# A nanobody against a DUF86 domain-containing protein

The target is a DUF86 domain-containing protein from Candidatus Moranbacteria.

Target sequence: MRKMEKNDDLYIGHILEAIGKIEGYLGQTSRDDFFRNNLLIDGVARELGIIGEATNCLSQSFKEEHTKIPYRPMIAMRNYLIHEYFGVDDEVVWKTCKEDLPKLKVTLSIFRSEG

Starting nanobody, numbered sequentially along the chain: DVQLVESGGGLVQPGGSLRLSCAYSGSIYLIDSVDWYRQAPGKERELVAGIRRGDTGYADSTNYADSVKGRFTISRDSAKNTVYLQMNSLKPEDTAVYYCNAVLKRFFSSSNYWGQGTQVTVSS

Modelled complex:
């Protein structure tokens, strides 16, 4: 079994990169414009899925040591976005991006190292 | 949103058994946990048992109030989108309205959804 602890920095980097992409996609987009733009919604949803996927790859020891990161909801968001065939709630996506991602970015910033 | 419908309540003699069902629908993939609460007349609503979704490949985790440990069992049937509360060795003090609660989570927030409740009465 590969030791996941050496790769935790890689997965944190993937999460931060995905957050950055979402920030770029949204730019100064209003909530109403977001709800009208299916391509933008789909692009953001894809990046949220990547966040969940990278979170799932984090080692158990990392997750036990850093309990302020909301691993379970991050993984659950990916599963929600994959399994809802017709019914992704765009308000949930929007609120995750506007309210949760800024907090997540701050929470993860302590793991950044000069690369 | 999530909708919850409880069923299975009724009148039973002390020492008897009942099985409660909580059928859930809606945004089910965001459900983190489903809990049973109960409220006897004139008392505060109290947690009875909870079941929390296990990670992929892991079993669900459960918790119980001390007053029901060994007598009540919570379980989940994902194919039926239903959580059950098997209540054995029922006592008069178990008499209450039983409520199902679903906790849905975003990264840093959570929401609670409640059913209408089902009456359980244990009397001699």
């Amino acid at each position: 079994m590969r030791k996941m602890e050496k790769n935790d920095d890689l997965y944190i980097g993937h999460i931060l990169e995905a957050i950055g992409k979402i920030e770029g996609y949204l730019g100064q987009t209003s909530r109403d414009d977001f709800f009208r733009n299916n391509l933008l919604i789909d692009g953001v949803a894809r990046e949220l899925g990547i966040i969940g996927e990278a979170t799932n790859c984090l080692s158990q020891s990392f997750k036990e040591e850093h309990t302020k990161i909301p691993y379970r909801p991050m993984i659950a968001m990916r599963n929600y976005l994959i399994h809802e065939y017709f019914g992704v709630d765009d308000e949930v996506v929007w609120k995750t991006c506007k309210e949760d991602l800024p907090k997540l970015k701050v929470t993860l910033s302590i793991f950044r190292s000069e690369g | 949103d999530v909708q919850l419908v409880e069923s299975g309540g009724g009148l039973v003699q002390p020492g008897g058994s009942l099985r409660l069902s909580c059928a859930y629908s809606g945004s089910i993939y965001l459900i983190d946990s489903v809990d049973w609460y109960r409220q006897a007349p004139g008392k505060e609503r109290e947690l009875v048992a909870g079941i929390r979704r296990g990670d992929t490949g892991y079993a669900d985790s459960t918790n119980y109030a001390d007053s029901v440990k060994g007598r009540f069992t919570i379980s989940r049937d994902s194919a039926k989108n239903t959580v059950y509360l098997q209540m054995n060795s029922l006592k008069p003090e178990d008499t209450a309205v039983y409520y199902c609660n679903a906790v849905l989570k975003r990264f840093f927030s959570s929401s609670n959804y409640w059913g209408q409740g089902t009456q359980v009465t244990v009397s001699s």

All structures here are computed, and every effect on binding comes from a calculated score rather than an experiment.

## Contacts across the binding loops

The first mutant changes binder Ser27 to Asn, Arg106 to Lys and Phe108 to Leu, and ranks far below the starting sequence, which remains the working design. No reliable pose emerges. In CDR3, the original Arg106 forms salt bridges with target Glu99 and Asp100, while Phe108 lies against target Pro70, Asp100, Lys103 and Leu104. The three mutations cannot be judged separately.

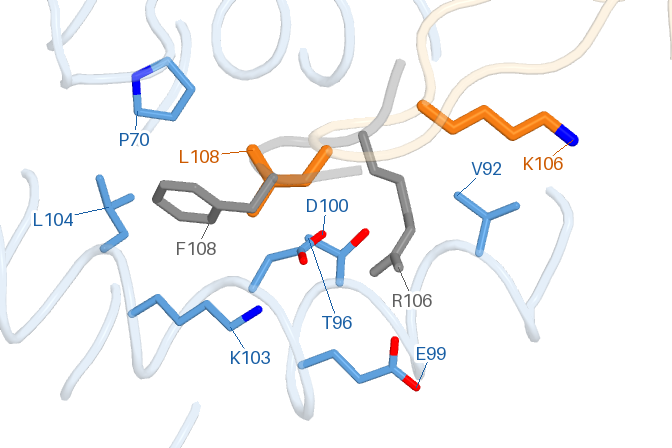
Phe108 to Leu and Arg106 to Lys near target Pro70, Glu99, Asp100 and Leu104, with old side chains gray, new ones orange and target residues blue. In every panel, a dashed line is a polar contact in that particular model; some don't hold up in repeat predictions, and the text doesn't count them.

Mutating Tyr29 to Arg in CDR1 gives a predicted loss. Both side chains pack against target Tyr80, His83 and Glu84, and arginine even adds a salt bridge to Glu84. A flat ring probably suits this patch better than a flexible, charged chain.

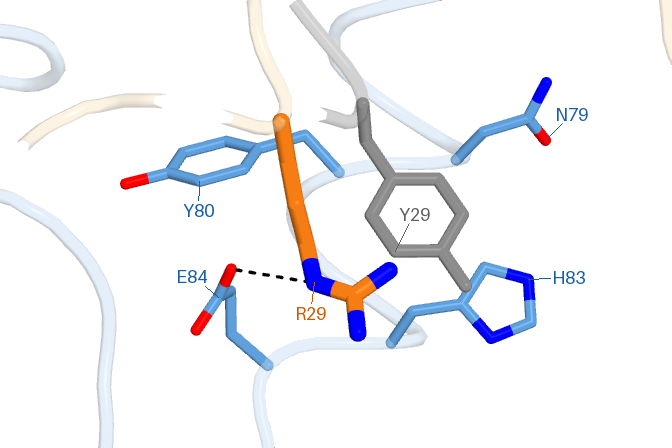
Tyr29 to Arg beside target Asn79, Tyr80, His83 and Glu84.

Asp32 to Asn, also in CDR1, is predicted to destabilize the complex greatly. Aspartate forms a salt bridge with target Arg72, whereas the mutant has no dependable placement. Asparagine is similar in size but neutral, so the negative charge appears to matter.

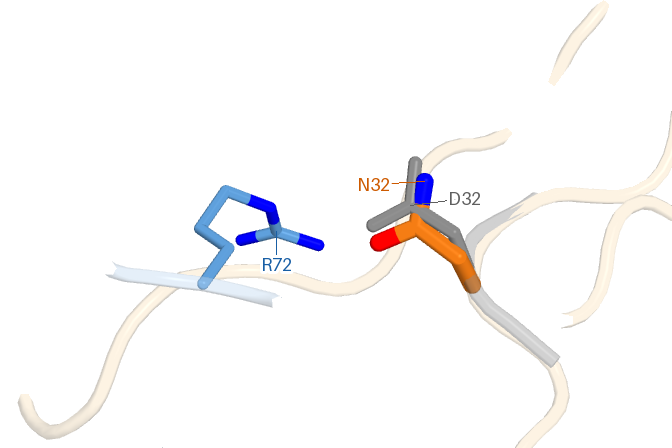
Asp32 to Asn near target Arg72, overlaid on the working design's pose.

Combining Tyr29 to Arg, Gly54 to Asn and Arg106 to Asn scores far below the working design. The binding geometry becomes uncertain. Arg29 is already unfavorable alone, and the effects of replacing Gly54, which only grazes target Arg72, and Arg106 remain unresolved.

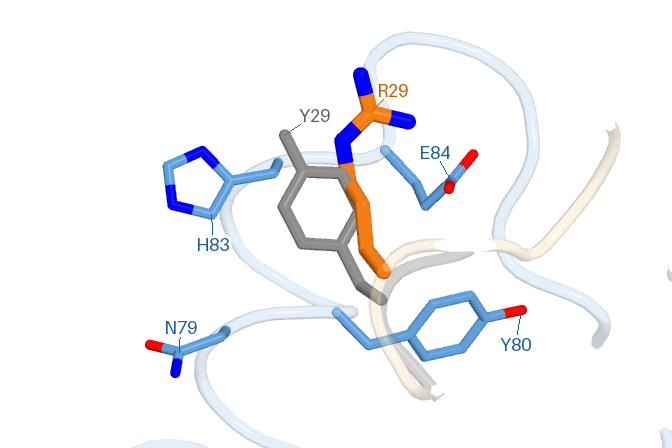
Tyr29 to Arg, overlaid on the working design's pose beside target Tyr80, His83 and Glu84.

## CDR3 and the target helices

Phe107 to Tyr ranks much lower. The phenylalanine sits among target Pro70, Pro73, Met74, Met77, Thr96, Asp100, Leu101 and Leu104, a largely nonpolar pocket. An added hydroxyl may be hard to accommodate in this version of the loop, though no trustworthy pose is available to check.

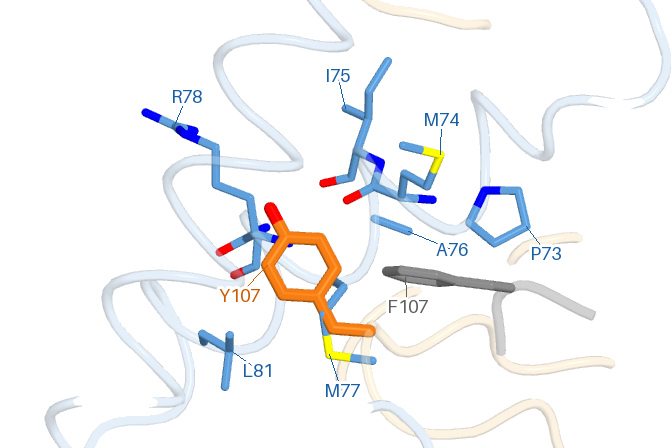
Phe107 to Tyr, overlaid on the working design's pose near target Pro73, Met74 and Met77.

Arg106 to Val is predicted to stabilize the complex, and this mutant becomes the working design. Valine gives up the salt bridges to target Glu99 and Asp100 and the contacts with Lys95, keeping only the packing against Val92. Meanwhile, binder Phe107 leaves target Pro70 and Pro73 and reaches Ile51. Exposed salt bridges often contribute little, and the compact valine may let the neighboring ring settle more favorably.

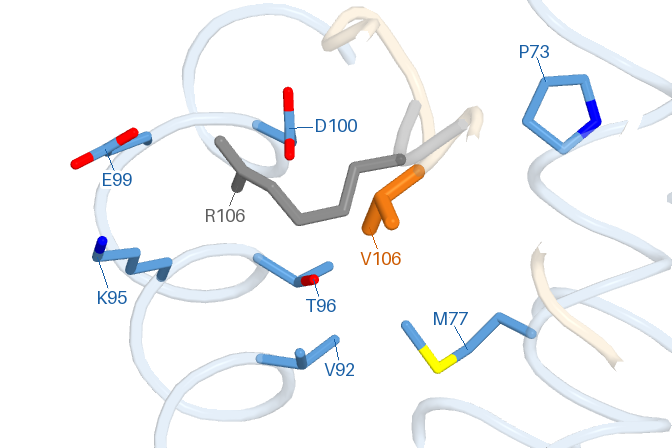
Arg106 to Val near target Val92, Lys95, Glu99 and Asp100.

Together, Ser27 to His, Tyr29 to Phe and Phe107 to Tyr score above the working design, and all three are carried forward. Where serine barely reaches the target, His27 hydrogen-bonds to Tyr80 and packs against it and Asp89. Phe29 preserves the earlier packing and gains a backbone hydrogen bond to target Glu84. Tyr107 occupies the pocket without touching target Ile51.

No single mutation can take the credit. Tyr107 gives a large predicted loss in the starting sequence, so its effect seems to depend on the surrounding residues, possibly Val106.

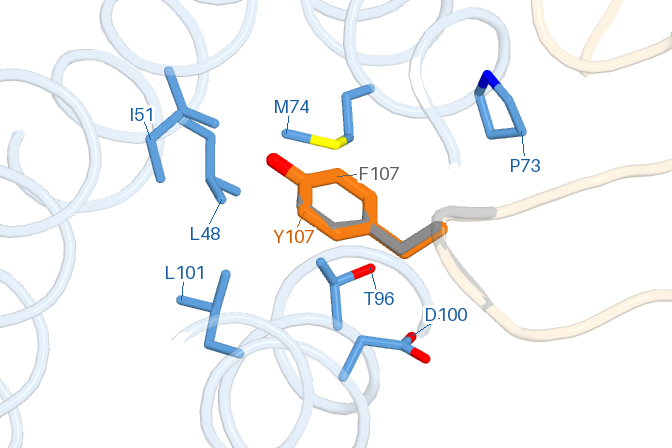
Phe107 to Tyr among target Ile51, Met74, Thr96, Asp100 and Leu101.

## Charged and aromatic positions

The mutant carrying Asp32 to Glu, Arg53 to Glu and Ser109 to Tyr is far inferior by the score. Glu32 retains the charge but loses the salt bridge to target Arg72, suggesting that side-chain length matters too. Glu53 keeps the backbone hydrogen bond to Arg72, while binder Arg52 loses contact with it. Tyr109 adds packing against target Glu99 and Asp100 and a hydrogen bond to Lys103, evidently without compensating.

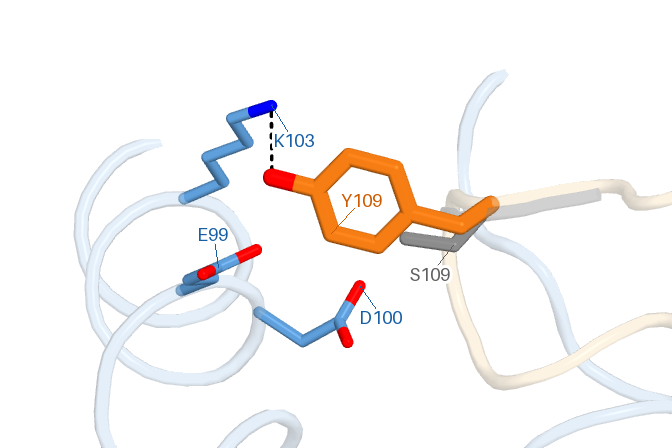
Ser109 to Tyr beside target Glu99, Asp100 and Lys103.

Changing Phe29 to Asp, Phe108 to Ile and Ser109 to Asn brings a large predicted loss. Asp29 hydrogen-bonds to target His83 but puts a negative charge beside Glu84, which loses its backbone hydrogen bonds with binder residues 28 and 29. Ile108 lacks the ring's contacts with target Asp100 and Leu104. Either defect could outweigh the new hydrogen bonds from Asn109 to target Glu99 and Asp100.

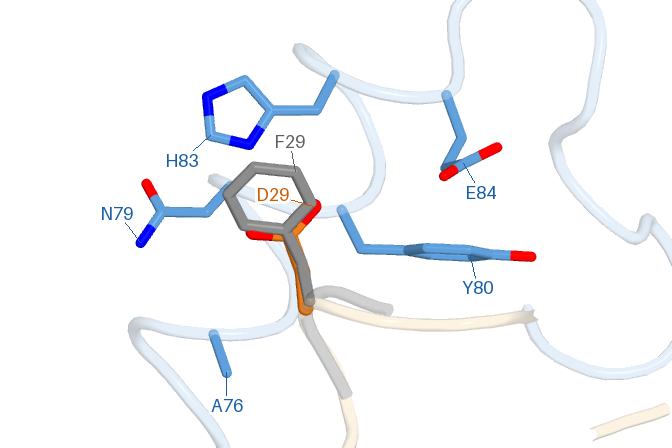
Phe29 to Asp near target Tyr80, His83 and Glu84.

Tyr107 to Ile scores far below the working design. Isoleucine touches only target Met74 and Asp100, giving up Met77, Thr96, Leu101 and Leu104, and nearby binder contacts rearrange. Although hydrophobic, this short, branched side chain seems unable to fill the pocket.

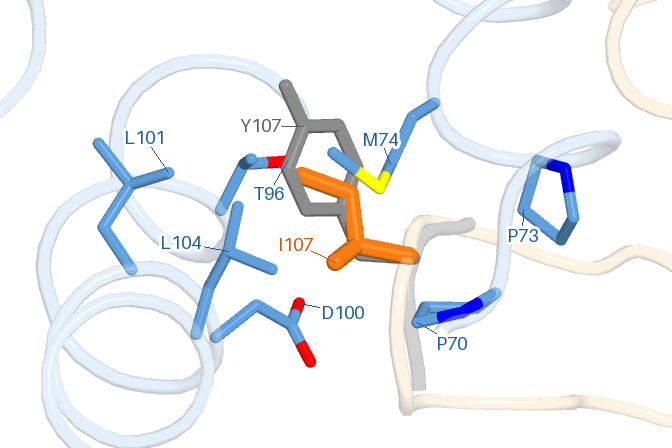
Tyr107 to Ile among target Met74, Thr96, Asp100, Leu101 and Leu104.

With Phe29 to Asn, Arg52 to Gly and Tyr107 to Phe, the mutant ranks lower. Asn29 adds a hydrogen bond to target Glu84 but no longer packs against His83. Gly52 removes both the packing against target Arg72 and a potential repulsion. Phe107 keeps the pocket contacts and regains target Ile51, so the other two mutations are likelier causes, though neither is isolated.

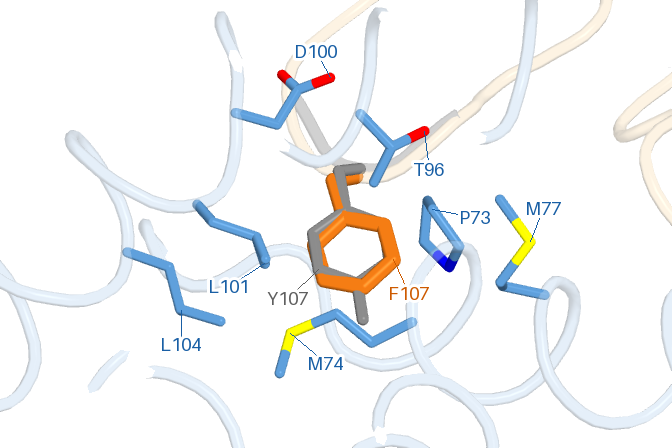
Tyr107 to Phe among target Met74, Met77, Leu101 and Leu104.

Mutating Phe29 to Thr, Asp32 to Asn and Tyr107 to Thr is predicted to be strongly destabilizing. The mutant cannot be placed with confidence. It lacks two packing rings and the charge that pairs with target Arg72, and that last change alone scores very poorly in the starting sequence.

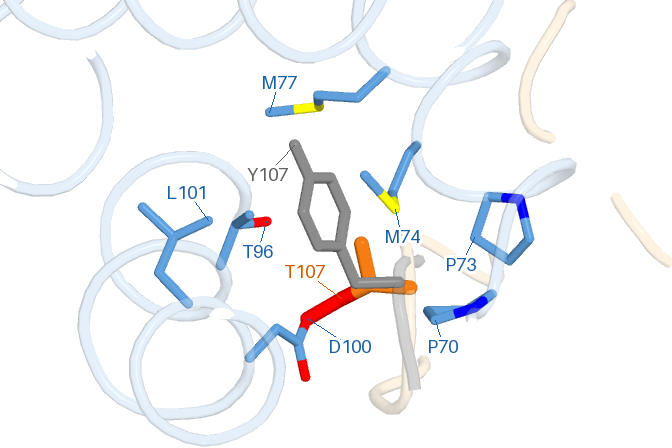
Tyr107 to Thr near target Met74, Met77, Thr96 and Leu101.

## CDR1 and CDR2

Leu30 to Ile ranks far lower. Leucine rests against target Tyr80, while its isomer yields no reliable complex. That contact does not explain so large an effect, although branching closer to the backbone might disturb CDR1.

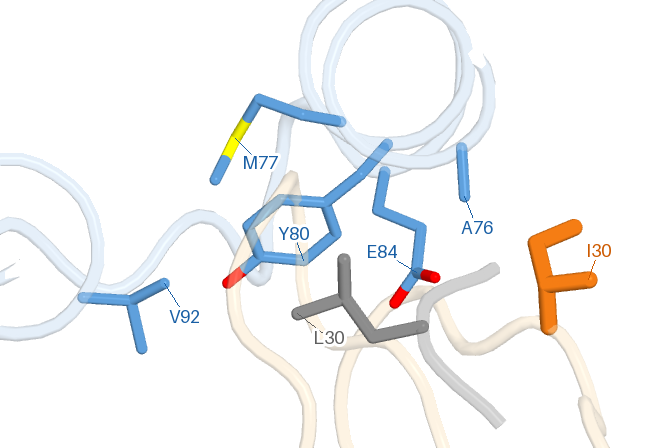
Leu30 to Ile, overlaid on the working design's pose near target Met77 and Tyr80.

Phe29 to Tyr scores about level with the working design, which keeps its phenylalanine. Both residues pack against target Asn79, Tyr80, His83 and Glu84 and make the same backbone hydrogen bond. The hydroxyl appears unimportant, so Phe29 probably contributes little to the earlier three-mutation gain.

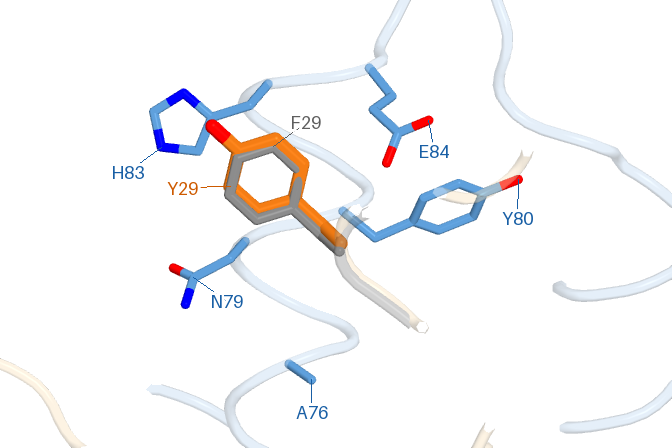
Phe29 to Tyr beside target Asn79, Tyr80, His83 and Glu84.

Arg52 to Tyr, Arg53 to Trp and Ser109 to His are jointly inferior by the score. Tyr52 makes no stable target contact, Trp53 retains the backbone hydrogen bond to target Arg72, and His109 gains a hydrogen bond to target Asp100. Both replacements of Arg52 occur in lower-ranking mutants, hinting that its packing against Arg72 is useful despite their like charges.

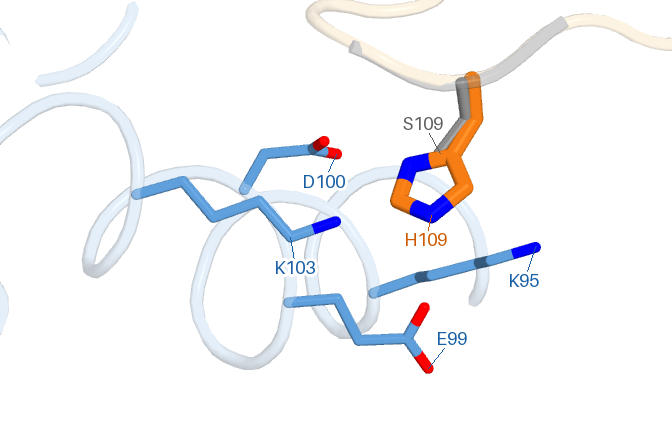
Ser109 to His near target Glu99, Asp100 and Lys103.

## CDR1 and CDR3

A mutant with His27 to Met, Phe29 to Asn and Tyr107 to Asp shows a large predicted loss. Its pose is unresolved. Methionine cannot reproduce histidine's hydrogen bond to target Tyr80, and Asp107 would bring a negative charge into a mostly nonpolar pocket beside target Asp100. Both are plausible contributors, as is removing the ring at position 29.

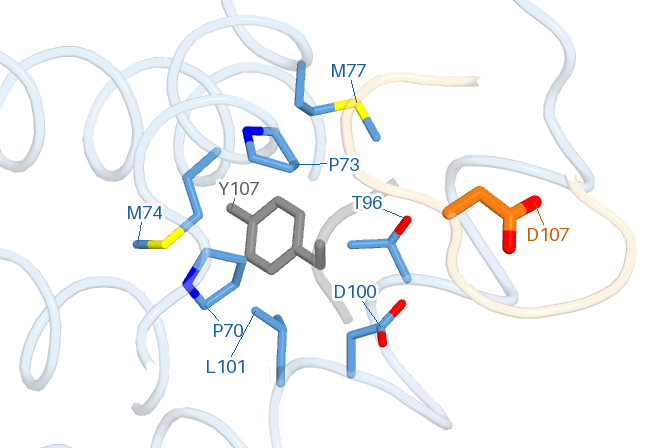
Tyr107 to Asp, overlaid on the working design's pose near target Met74, Met77 and Asp100.

Ile28 to Met, Lys105 to Pro and Val106 to Arg together rank much lower. No convincing pose remains. In the working design, these positions contact target Glu84, Pro73 and Val92, respectively. Proline may constrain CDR3, and Arg106 reverses a favorable mutation, but their shares are unknown.

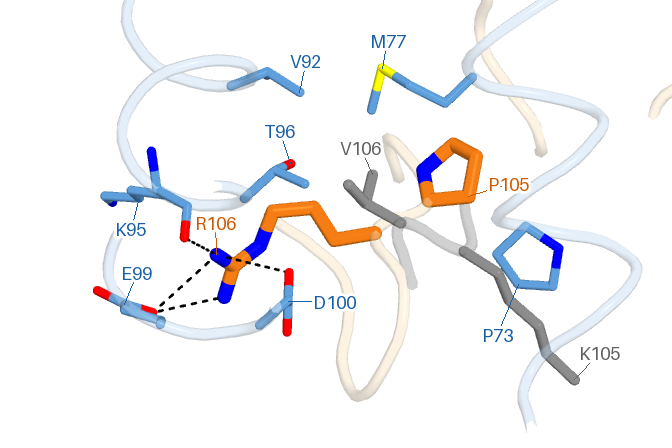
Val106 to Arg and Lys105 to Pro near target Pro73, Val92, Glu99 and Asp100.

Tyr107 to Met scores below the working design. Methionine still touches target Met74, Met77, Thr96 and Asp100 but misses Leu101 and Leu104. Binder Val106 also loses target Val92, while binder Leu30 gains Met77. The predicted penalty is smaller than with isoleucine, consistent with a longer chain replacing more of the ring's packing.

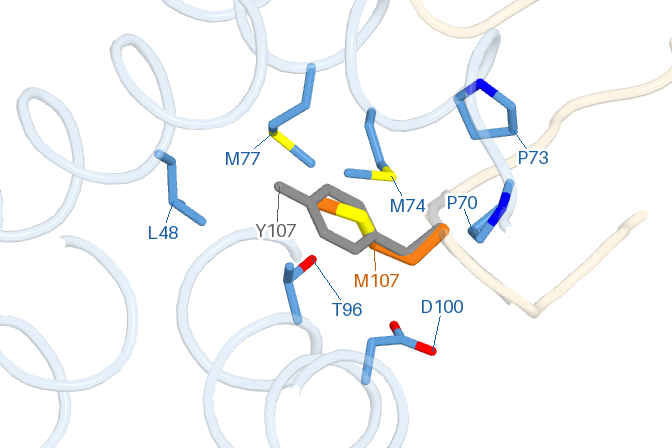
Tyr107 to Met among target Met74, Met77, Thr96 and Asp100.

## The interface as a whole

The best design carries Ser27 to His, Tyr29 to Phe, Arg106 to Val and Phe107 to Tyr. It ranks above the start and has a confidently predicted interface.

Its sequence: DVQLVESGGGLVQPGGSLRLSCAYSGHIFLIDSVDWYRQAPGKERELVAGIRRGDTGYADSTNYADSVKGRFTISRDSAKNTVYLQMNSLKPEDTAVYYCNAVLKVYFSSSNYWGQGTQVTVSS

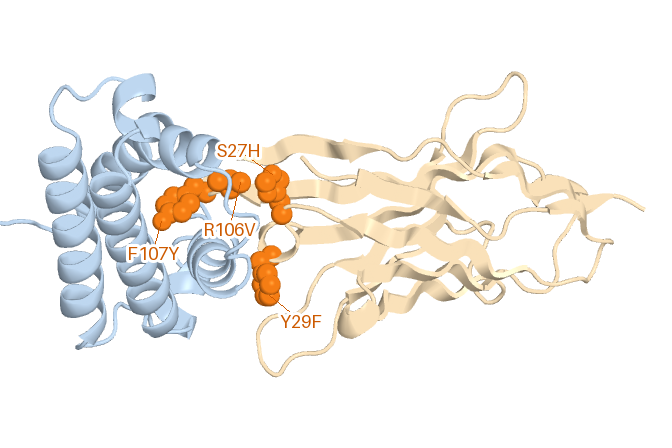
The final complex, with the target pale blue, the binder pale orange and side chains that differ from the start as orange spheres.

The predictions favor an aromatic ring at binder position 107, filling the pocket around target Met74, Met77, Leu101 and Leu104, with tyrosine tolerated only in some sequence contexts. Beside it they favor a compact valine at 106 and, less certainly, Phe108 against target Pro70 and Leu104.

In CDR1, they favor Phe or Tyr at 29 and Leu at 30 against the target Tyr80 patch, with His27 a plausible further contributor. Target Arg72 appears to need Asp32, and it also pairs with binder Asp55 and packs against binder Arg52.

The changes to avoid, by these predictions, are nonaromatic residues at 29 or 107, isoleucine at 30 and loss of the aspartate at 32. Added salt bridges and hydrogen bonds bring no dependable predicted gain when they come at the expense of this packing.